Substitutions in a minibinder against a Roseimicrobium lipoprotein-sorting protein

The target was an outer membrane lipoprotein-sorting protein from Roseimicrobium: MNPFAAASSRVTAFACVAATLLASPFSVGAGEEYHGDFVAGALKYSRDLAAQHHLVAHVSITTPEGKALKFQYDQYPEVERIKVDDELAFAKKRGGKWIMSNDWGKTGKNLDAEEALDYDTLASFVHAPLNSVTEVRDASQGGTFMRLLNHSHEDGRERFVFEKSREQPKSDHVYPCFLFERYKNSEIAQPLLSGFKGPLYTGDRILMVSISYEYRVAQAGRSRVRLVEASREMTAPLSLIASR

The starting design was a 93-residue minibinder: MSVKEFLEERLSVDKDRARKLAEFRSERSGTVYEVYVIPLPPYYDLQEFLIVLVRVDPEGNIRHVARQAESEEEADRAIERYERMARELAEEA

Co-folded model of the target and the binder:
């Protein structure tokens, strides 16, 4: 394989995975109201930890044109960083602008305003699930609920899979799914958002996005102590739910 | 322009931290393939590296591909991969 051929884009075909809980009328109707407060609390806790520590997100995006993009997002309280294709790094210090930088924004090459806006947009995809509204009710369209699809325990982890769904979900629609995790022996009181799959919106466009989240303590010599590791289990719980 | 100066300009790295690990020359074309490792400035306890494969044409044109690594283990795997690629490219396989 010749890496010096003309610049190639990685093509990643991601199916947006949405688990639909089948044939469980009790779980569809019985628990949806109780989950709104739980999910809202877990999202707030996740946002608070992300703002105080080191958030790592691995993002995969498929555009409507079928183009694939993958990036890693890092956030510390004083700086954000995006790594595209494991080659180029871009950083934005608090109150500053995006620059191309391999030293977290201390030095680097300026970007024009259009390029900088693109990186603001990518960062916004990481934060959109964290800022999700957990319940929306509209009498003309029924309610929107955080529907529990799966609750499990494995390898010392408690896992919750929620779908941001409607009271009567349509089988031909893709609804966003949220994975929350908590280690049994962790000091954390609530589960953290560790995964998201589904559509996200930017302007008039709908993008199919898959995100894994990891939270690390941000102290000198301790940034690699993990509160919750990014989990590949997002696909396993969904496949278990999808089995019929 | 030297390869290290090229890397500094293109990747926003400190050229003095770049170490050449391997070099392979095509006997047929005279093209040179080089593999570099560049430790990046640490942030908190995170030590990262850039692993770079460079092609230098007989005319002096420099091209590159690169990969970041978050640990020495990842860096070692990327180095092995790039050294294999550089050797194969120099042999024109």
């Amino acid at each position: 394989m010749n890496p010096f051929a003309a610049a190639s884009s990685r093509v990643t075909a991601f199916a947006c995975v949405a688990a639909t809980l089948l044939a469980s009328p009790f779980s569809v109707g019985a628990g949806e109201e109780y989950h709104g407060d739980f999910v809202a609390g877990a999202l707030k806790y996740s946002r608070d930890l992300a703002a105080q520590h080191h958030l790592v997100a691995h993002v995969s995006i498929t555009t409507p044109e079928g183009k694939a993009l993958k990036f890693q997002y890092d956030q510390y309280p004083e700086v954000e960083r995006i790594k595209v294709d494991d080659e180029l790094a871009f950083a934005k210090k608090r109150g500053g602008k995006w620059i191309m930088s391999n030293d977290w924004g201390k030095t680097g090459k300026n970007l024009d305003a259009e390029e900088a806006l693109d990186y603001d947009t990518l960062a916004s995809f990481v934060h959109a699930p964290l800022n999700s509204v957990t319940e929306v009710r509209d009498a003309s369209q029924g309610g929107t609920f955080m529907r529990l699809l799966n609750h499990s325990h494995e390898d010392g982890r408690e896992r919750f899979v929620f779908e941001k769904s409607r009271e009567q979900p349509k089988s031909d629609h893709v609804y966003p799914c949220f994975l929350f995790e908590r280690y049994k022996n962790s000091e954390i009181a609530q589960p953290l958002l560790s995964g998201f799959k589904g559509p996200l919106y930017t302007g008039d466009r709908i993008l199919m996005v898959s995100i894994s989240y990891e939270y690390r303590v941000a102290q000198a010599g301790r940034s690699r102590v993990r509160l919750v590791e990014a989990s590949r289990e997002m696909t396993a719980p969904l496949s278990l739910i999808a089995s019929r | 322009m030297s390869v290290k100066e090229f890397l500094e300009e293109r990747l926003s790295v400190d050229k003095d931290r770049a170490r050449k690990l391997a070099e392979f020359r095509s006997e047929r074309s005279g093209t040179v393939y080089e593999v570099y490792v560049i430790p990046l400035p640490p942030y908190y306890d995170l030590q990262e590296f850039l692993i770079v494969l460079v092609r230098v044409d007989p005319e002096g044109n420099i091209r590159h591909v690169a990969r970041q690594a978050e640990s020495e283990e990842e860096a070692d795997r990327a180095i092995e991969r790039y050294e294999r690629m550089a050797r194969e490219l120099a042999e024109e396989a």

The binder's fourth strand lay against target D86 and E87, its loop from L40 to E48 reached target Y76, E78, R81 and W104, and several side chains gathered around target P3 and F4. All structures and binding effects here, however plausible, were computed and not measured.

1. Evaluated L11->N + Q68->K + E70->K. This mutant was predicted to bind more weakly than the starting design, and had no reliable pose. Binder Q68 had hydrogen-bonded to target K83 and N102, while E70 had formed salt bridges with target K83 and R216. Two lysines there probably brought repulsion, though losing the helix 1 leucine may also have mattered.

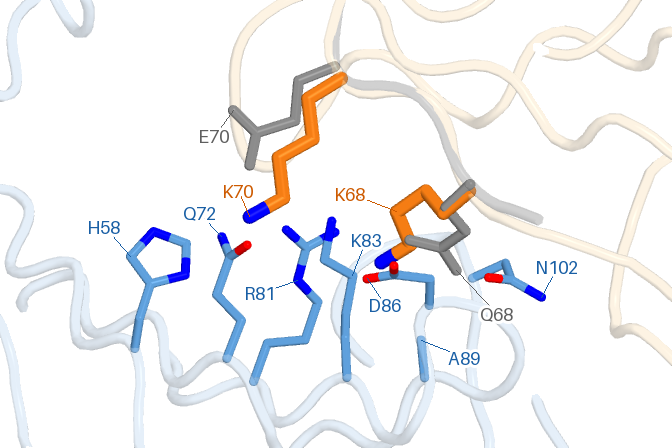
Q68->K and E70->K overlaid near target Q72, K83, D86 and N102, with old side chains gray, new ones orange and target residues blue. Only one of the repeated predictions is pictured each time, with dashes for its possible hydrogen bonds; the text goes by what most predictions agree on, which may be fewer bonds.

2. With E48->A + R63->N, the binder was expected to bind worse, and its placement became uncertain. Alanine could not replace the salt bridges from binder E48 to target R81 and K83. Asparagine also offered less surface than R63 had laid against target F4.

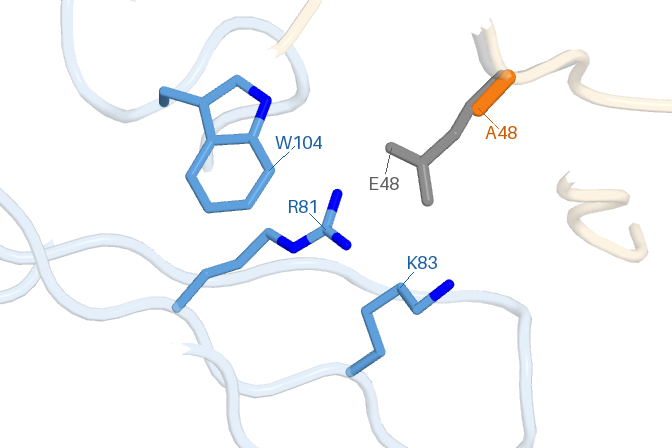
E48->A overlaid near target R81, K83 and W104.

3. Predicted binding after S12->R + D45->R was weaker, with no dependable pose. Binder S12 had only grazed the target, but D45 had hydrogen-bonded to target S223 and the R224 backbone. An arginine in its place may have been repelled by that basic loop.

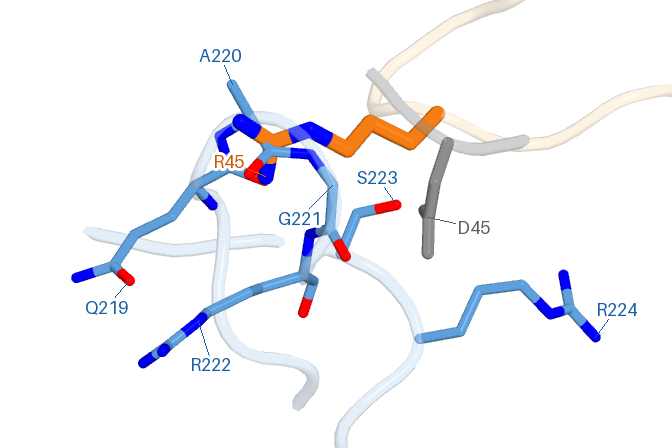
D45->R overlaid near target R222, S223 and R224.

4. Carrying L40->E + Q68->F, the binder improved in predicted binding and became the current lead. Position 40 still touched target N102. Binder F68 gave up the glutamine's side-chain hydrogen bonds, kept the backbone bond to target D86, and rested against K83, D86, E87 and A89, plausibly using their nonpolar portions. The pose shifted: binder S12 engaged target M100 and N102, while binder R67 lost its packing against target D86. Neither substitution was tested alone.

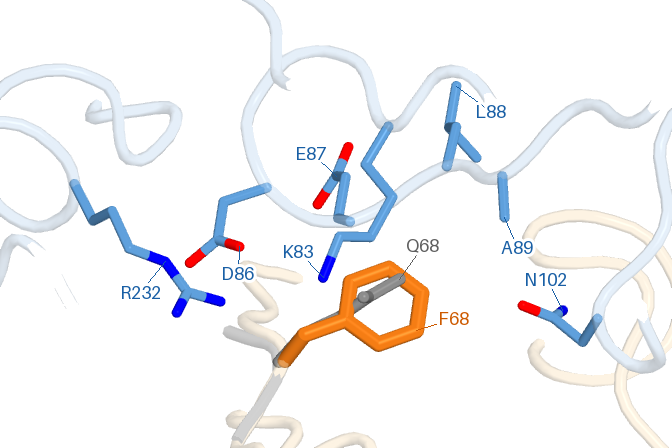
Q68->F overlaid near target K83, D86, E87 and A89.

5. Evaluated S12->A + Y44->R. This mutant was predicted to bind far more weakly than the current lead and could not be placed reliably. Binder Y44 had lain against target Y76 and hydrogen-bonded to E78, a pairing that a flexible arginine might reproduce poorly. Alanine also removed the S12 hydroxyl that had bonded to the target M100 backbone.

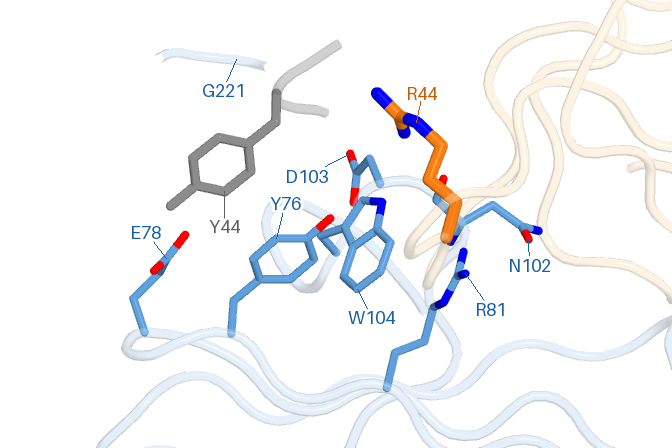
Y44->R overlaid near target Y76, E78 and W104.

6. With E40->H + D45->E + R67->H, the binder was expected to bind much worse, and no clear pose emerged. In the current lead, binder E40 touched target N102, D45 touched target R222, and R67 only brushed target D86. These modest contacts did not explain so large a loss.

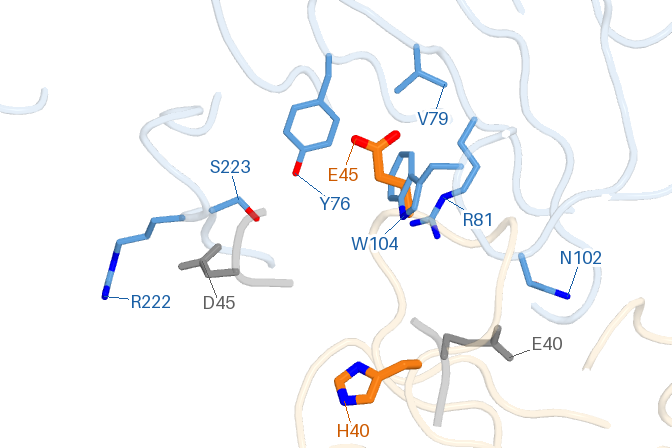
D45->E and E40->H overlaid near target N102, W104 and R222.

7. Predicted binding after R10->A + V65->A + F68->Y was much weaker, and the docking was uncertain. Binder R10 and V65 had made little or no steady contact. F68 had sat against target K83, D86, E87 and A89, where an added hydroxyl might fit badly, although the two alanines could instead have loosened the binder's fold.

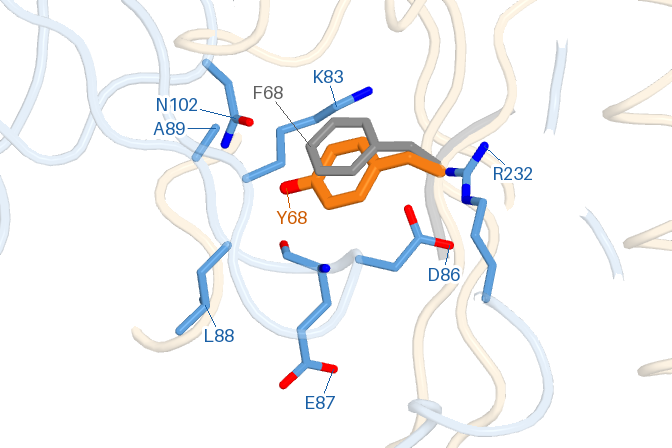
F68->Y overlaid near target K83, D86, E87 and A89.

8. Carrying E9->Y + S12->Q, the binder was severely impaired in predicted binding and lacked a trustworthy pose. Binder E9 had bonded through its backbone to target K109, and tyrosine removed a negative charge near that lysine. Glutamine may have been too long for the space S12 occupied against target M100 and N102.

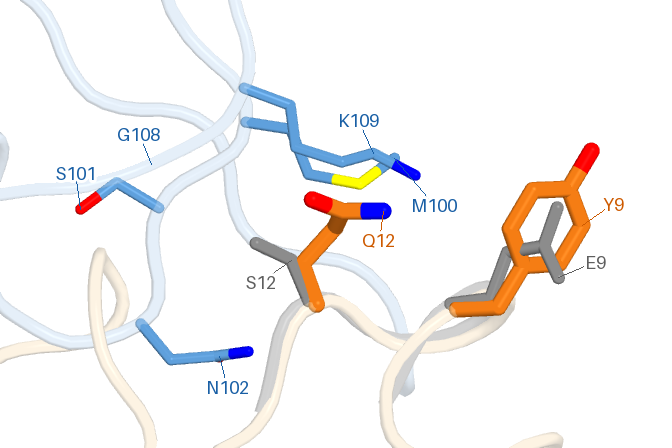
S12->Q and E9->Y overlaid near target M100, N102 and K109.

9. Evaluated V13->I + R55->Y. This mutant was predicted to bind far more weakly, with its position unresolved. Binder V13 had touched target N102, so a larger residue might have crowded it. R55 had no steady contact in the current lead, and the cause remained unclear.

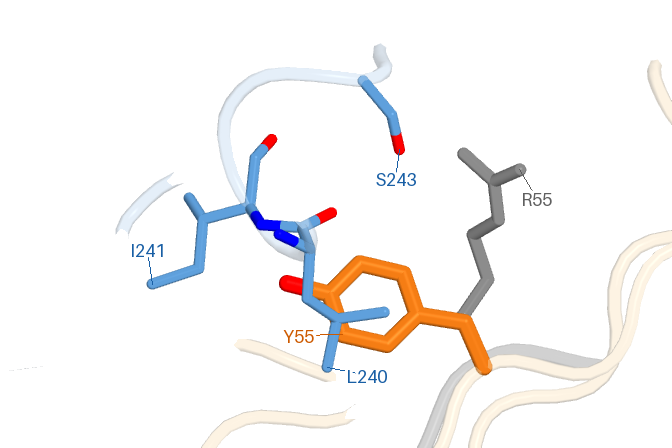
R55->Y overlaid near target L240, I241 and S243.

10. With S12->A + E40->L, the binder was expected to bind much better, and it became the current lead. Binder A12 lost the serine's hydrogen bonds but stayed against target M100, and the restored L40 touched target N102. Nonpolar side chains may be easier to bury here, though the gain could not be divided between them. Alanine's presence in this lead made Y44->R the likelier problem in mutant 5.

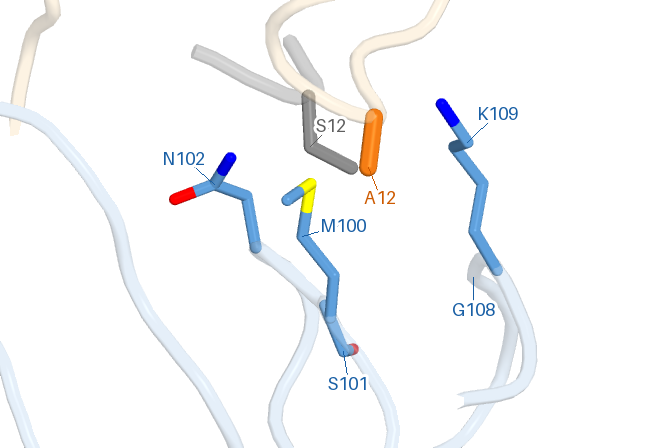
S12->A beside target M100, N102 and K109.

11. Predicted binding after R55->E + H64->S + A75->S was stronger, and all three were carried forward. Binder position 55 lay against target F4 both before and after, while position 75 in helix 2 made no steady contact. S64 lost the histidine's hydrogen bond to target E87, and binder R10 gained a salt bridge to that glutamate. The smaller serine may have opened the way for this exchange.

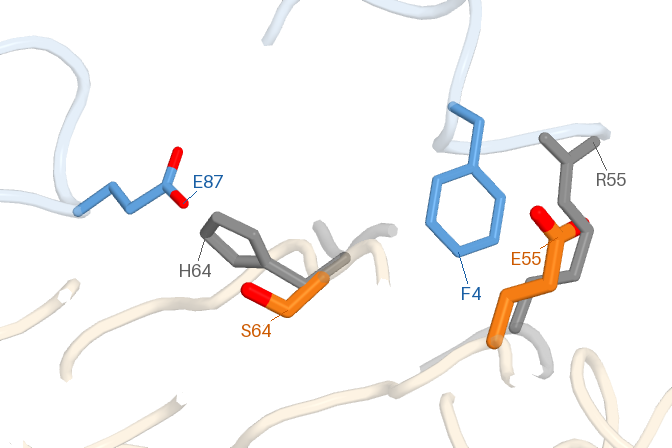
H64->S and R55->E beside target F4 and E87.

12. Carrying Y43->F + Y44->D + E48->Q, the binder was greatly impaired in predicted binding and had no convincing pose. Both binder tyrosines had packed against target Y76 and hydrogen-bonded to E78. The substitutions removed both hydroxyls and one ring, put an acid near target E78, and neutralized the partner of target R81 and K83. Any of these could have contributed.

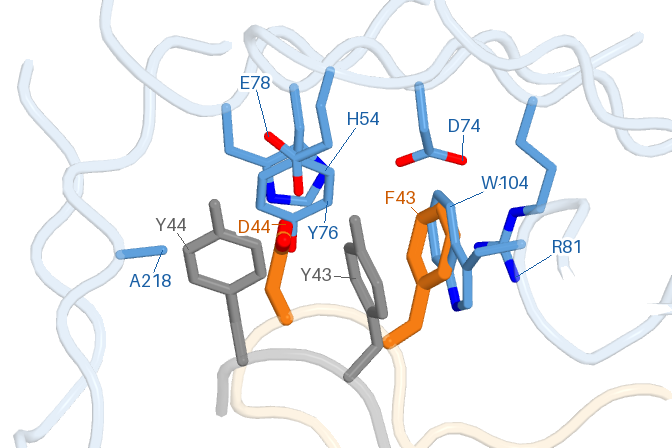
Y43->F and Y44->D overlaid near target Y76, E78 and W104.

13. Evaluated R10->L + L89->Y. This mutant was predicted to bind far more weakly. Binder L10 could not keep the salt bridge to target E87, and binder A66 also lost contact with that residue. Y89 hydrogen-bonded to the target M1 backbone and touched N2 and P3, but left F4, where leucine had packed. The new contacts apparently did not repay the lost ones.

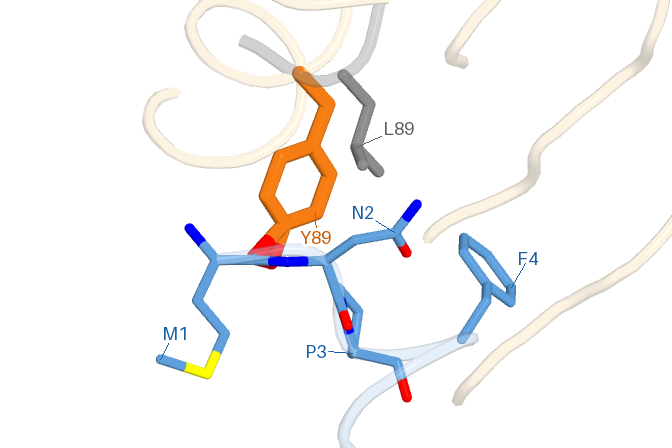
L89->Y beside target M1, N2, P3 and F4.

14. With L46->I + F68->I, the binder was expected to bind much worse, and its orientation was uncertain. Binder L46 had rested on target W104, and F68 had spanned target K83 and D86 through L88. A smaller, branched isoleucine probably could not cover the same surface as the ring.

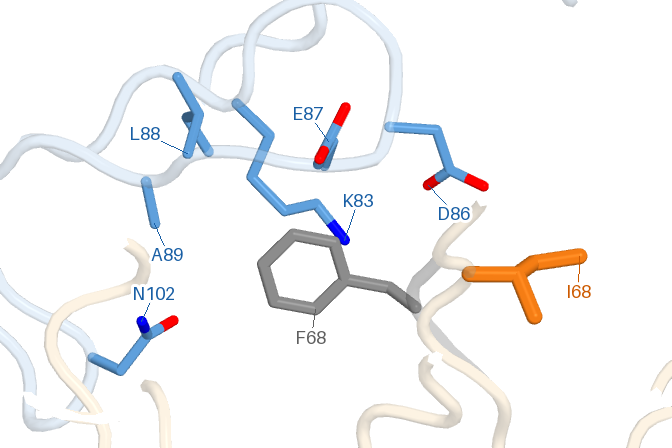
F68->I overlaid near target K83, D86, E87 and L88.

15. Predicted binding after L46->I + L53->M was weaker. Binder I46 still met target W104, and M53 added target P3 to its F4 contact. However, binder Y44 lost packing against target E78, as did binder A66 against target E87, suggesting a subtly poorer fit. Since this mutant held a pose with I46, F68->I seemed the larger problem in mutant 14.

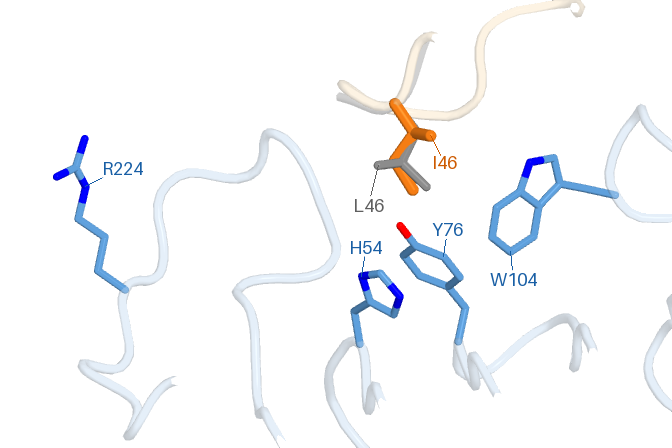
L46->I beside target Y76, W104 and R224.

The best design was mutant 11, which had a confidently modelled interface and was predicted to bind far better than the start. It carried S12->A + R55->E + H64->S + Q68->F + A75->S: MSVKEFLEERLAVDKDRARKLAEFRSERSGTVYEVYVIPLPPYYDLQEFLIVLVEVDPEGNIRSVARFAESEEESDRAIERYERMARELAEEA

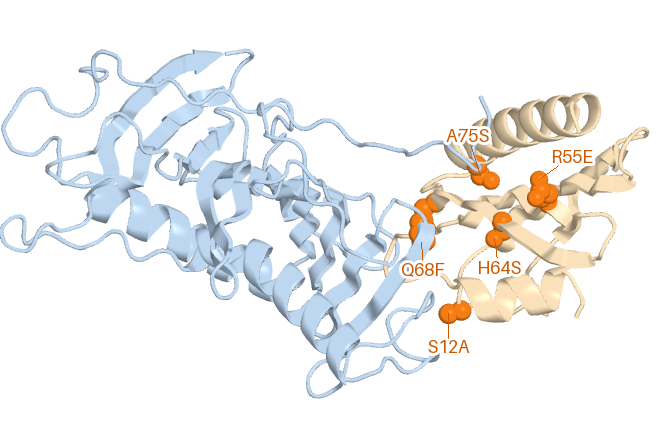
The whole final complex, with the target pale blue, the binder pale orange and side chains that differ from the start as orange spheres.

Although substitutions were always tested in groups, the predictions favored a consistent pattern. Binder position 68 suited phenylalanine against target K83 and D86 through L88, with its backbone bonded to D86. Binder tyrosines 43 and 44 supplied rings for target Y76 and hydroxyls for E78, while L46 covered target W104. Binder E48 and E70 matched the basic target R81/K83 patch, and binder R10 and R67 paired with target E87 and D86. Near target M100 and N102, the favored combination was a small A12 with V13 and L40. Binder L53, V65, M85 and L89 gave target P3 and F4 a nonpolar surface.

The predictions disfavored mutants that removed or reversed those charges, put long side chains at binder position 12, replaced the loop tyrosines, or exchanged F68 for even tyrosine or isoleucine.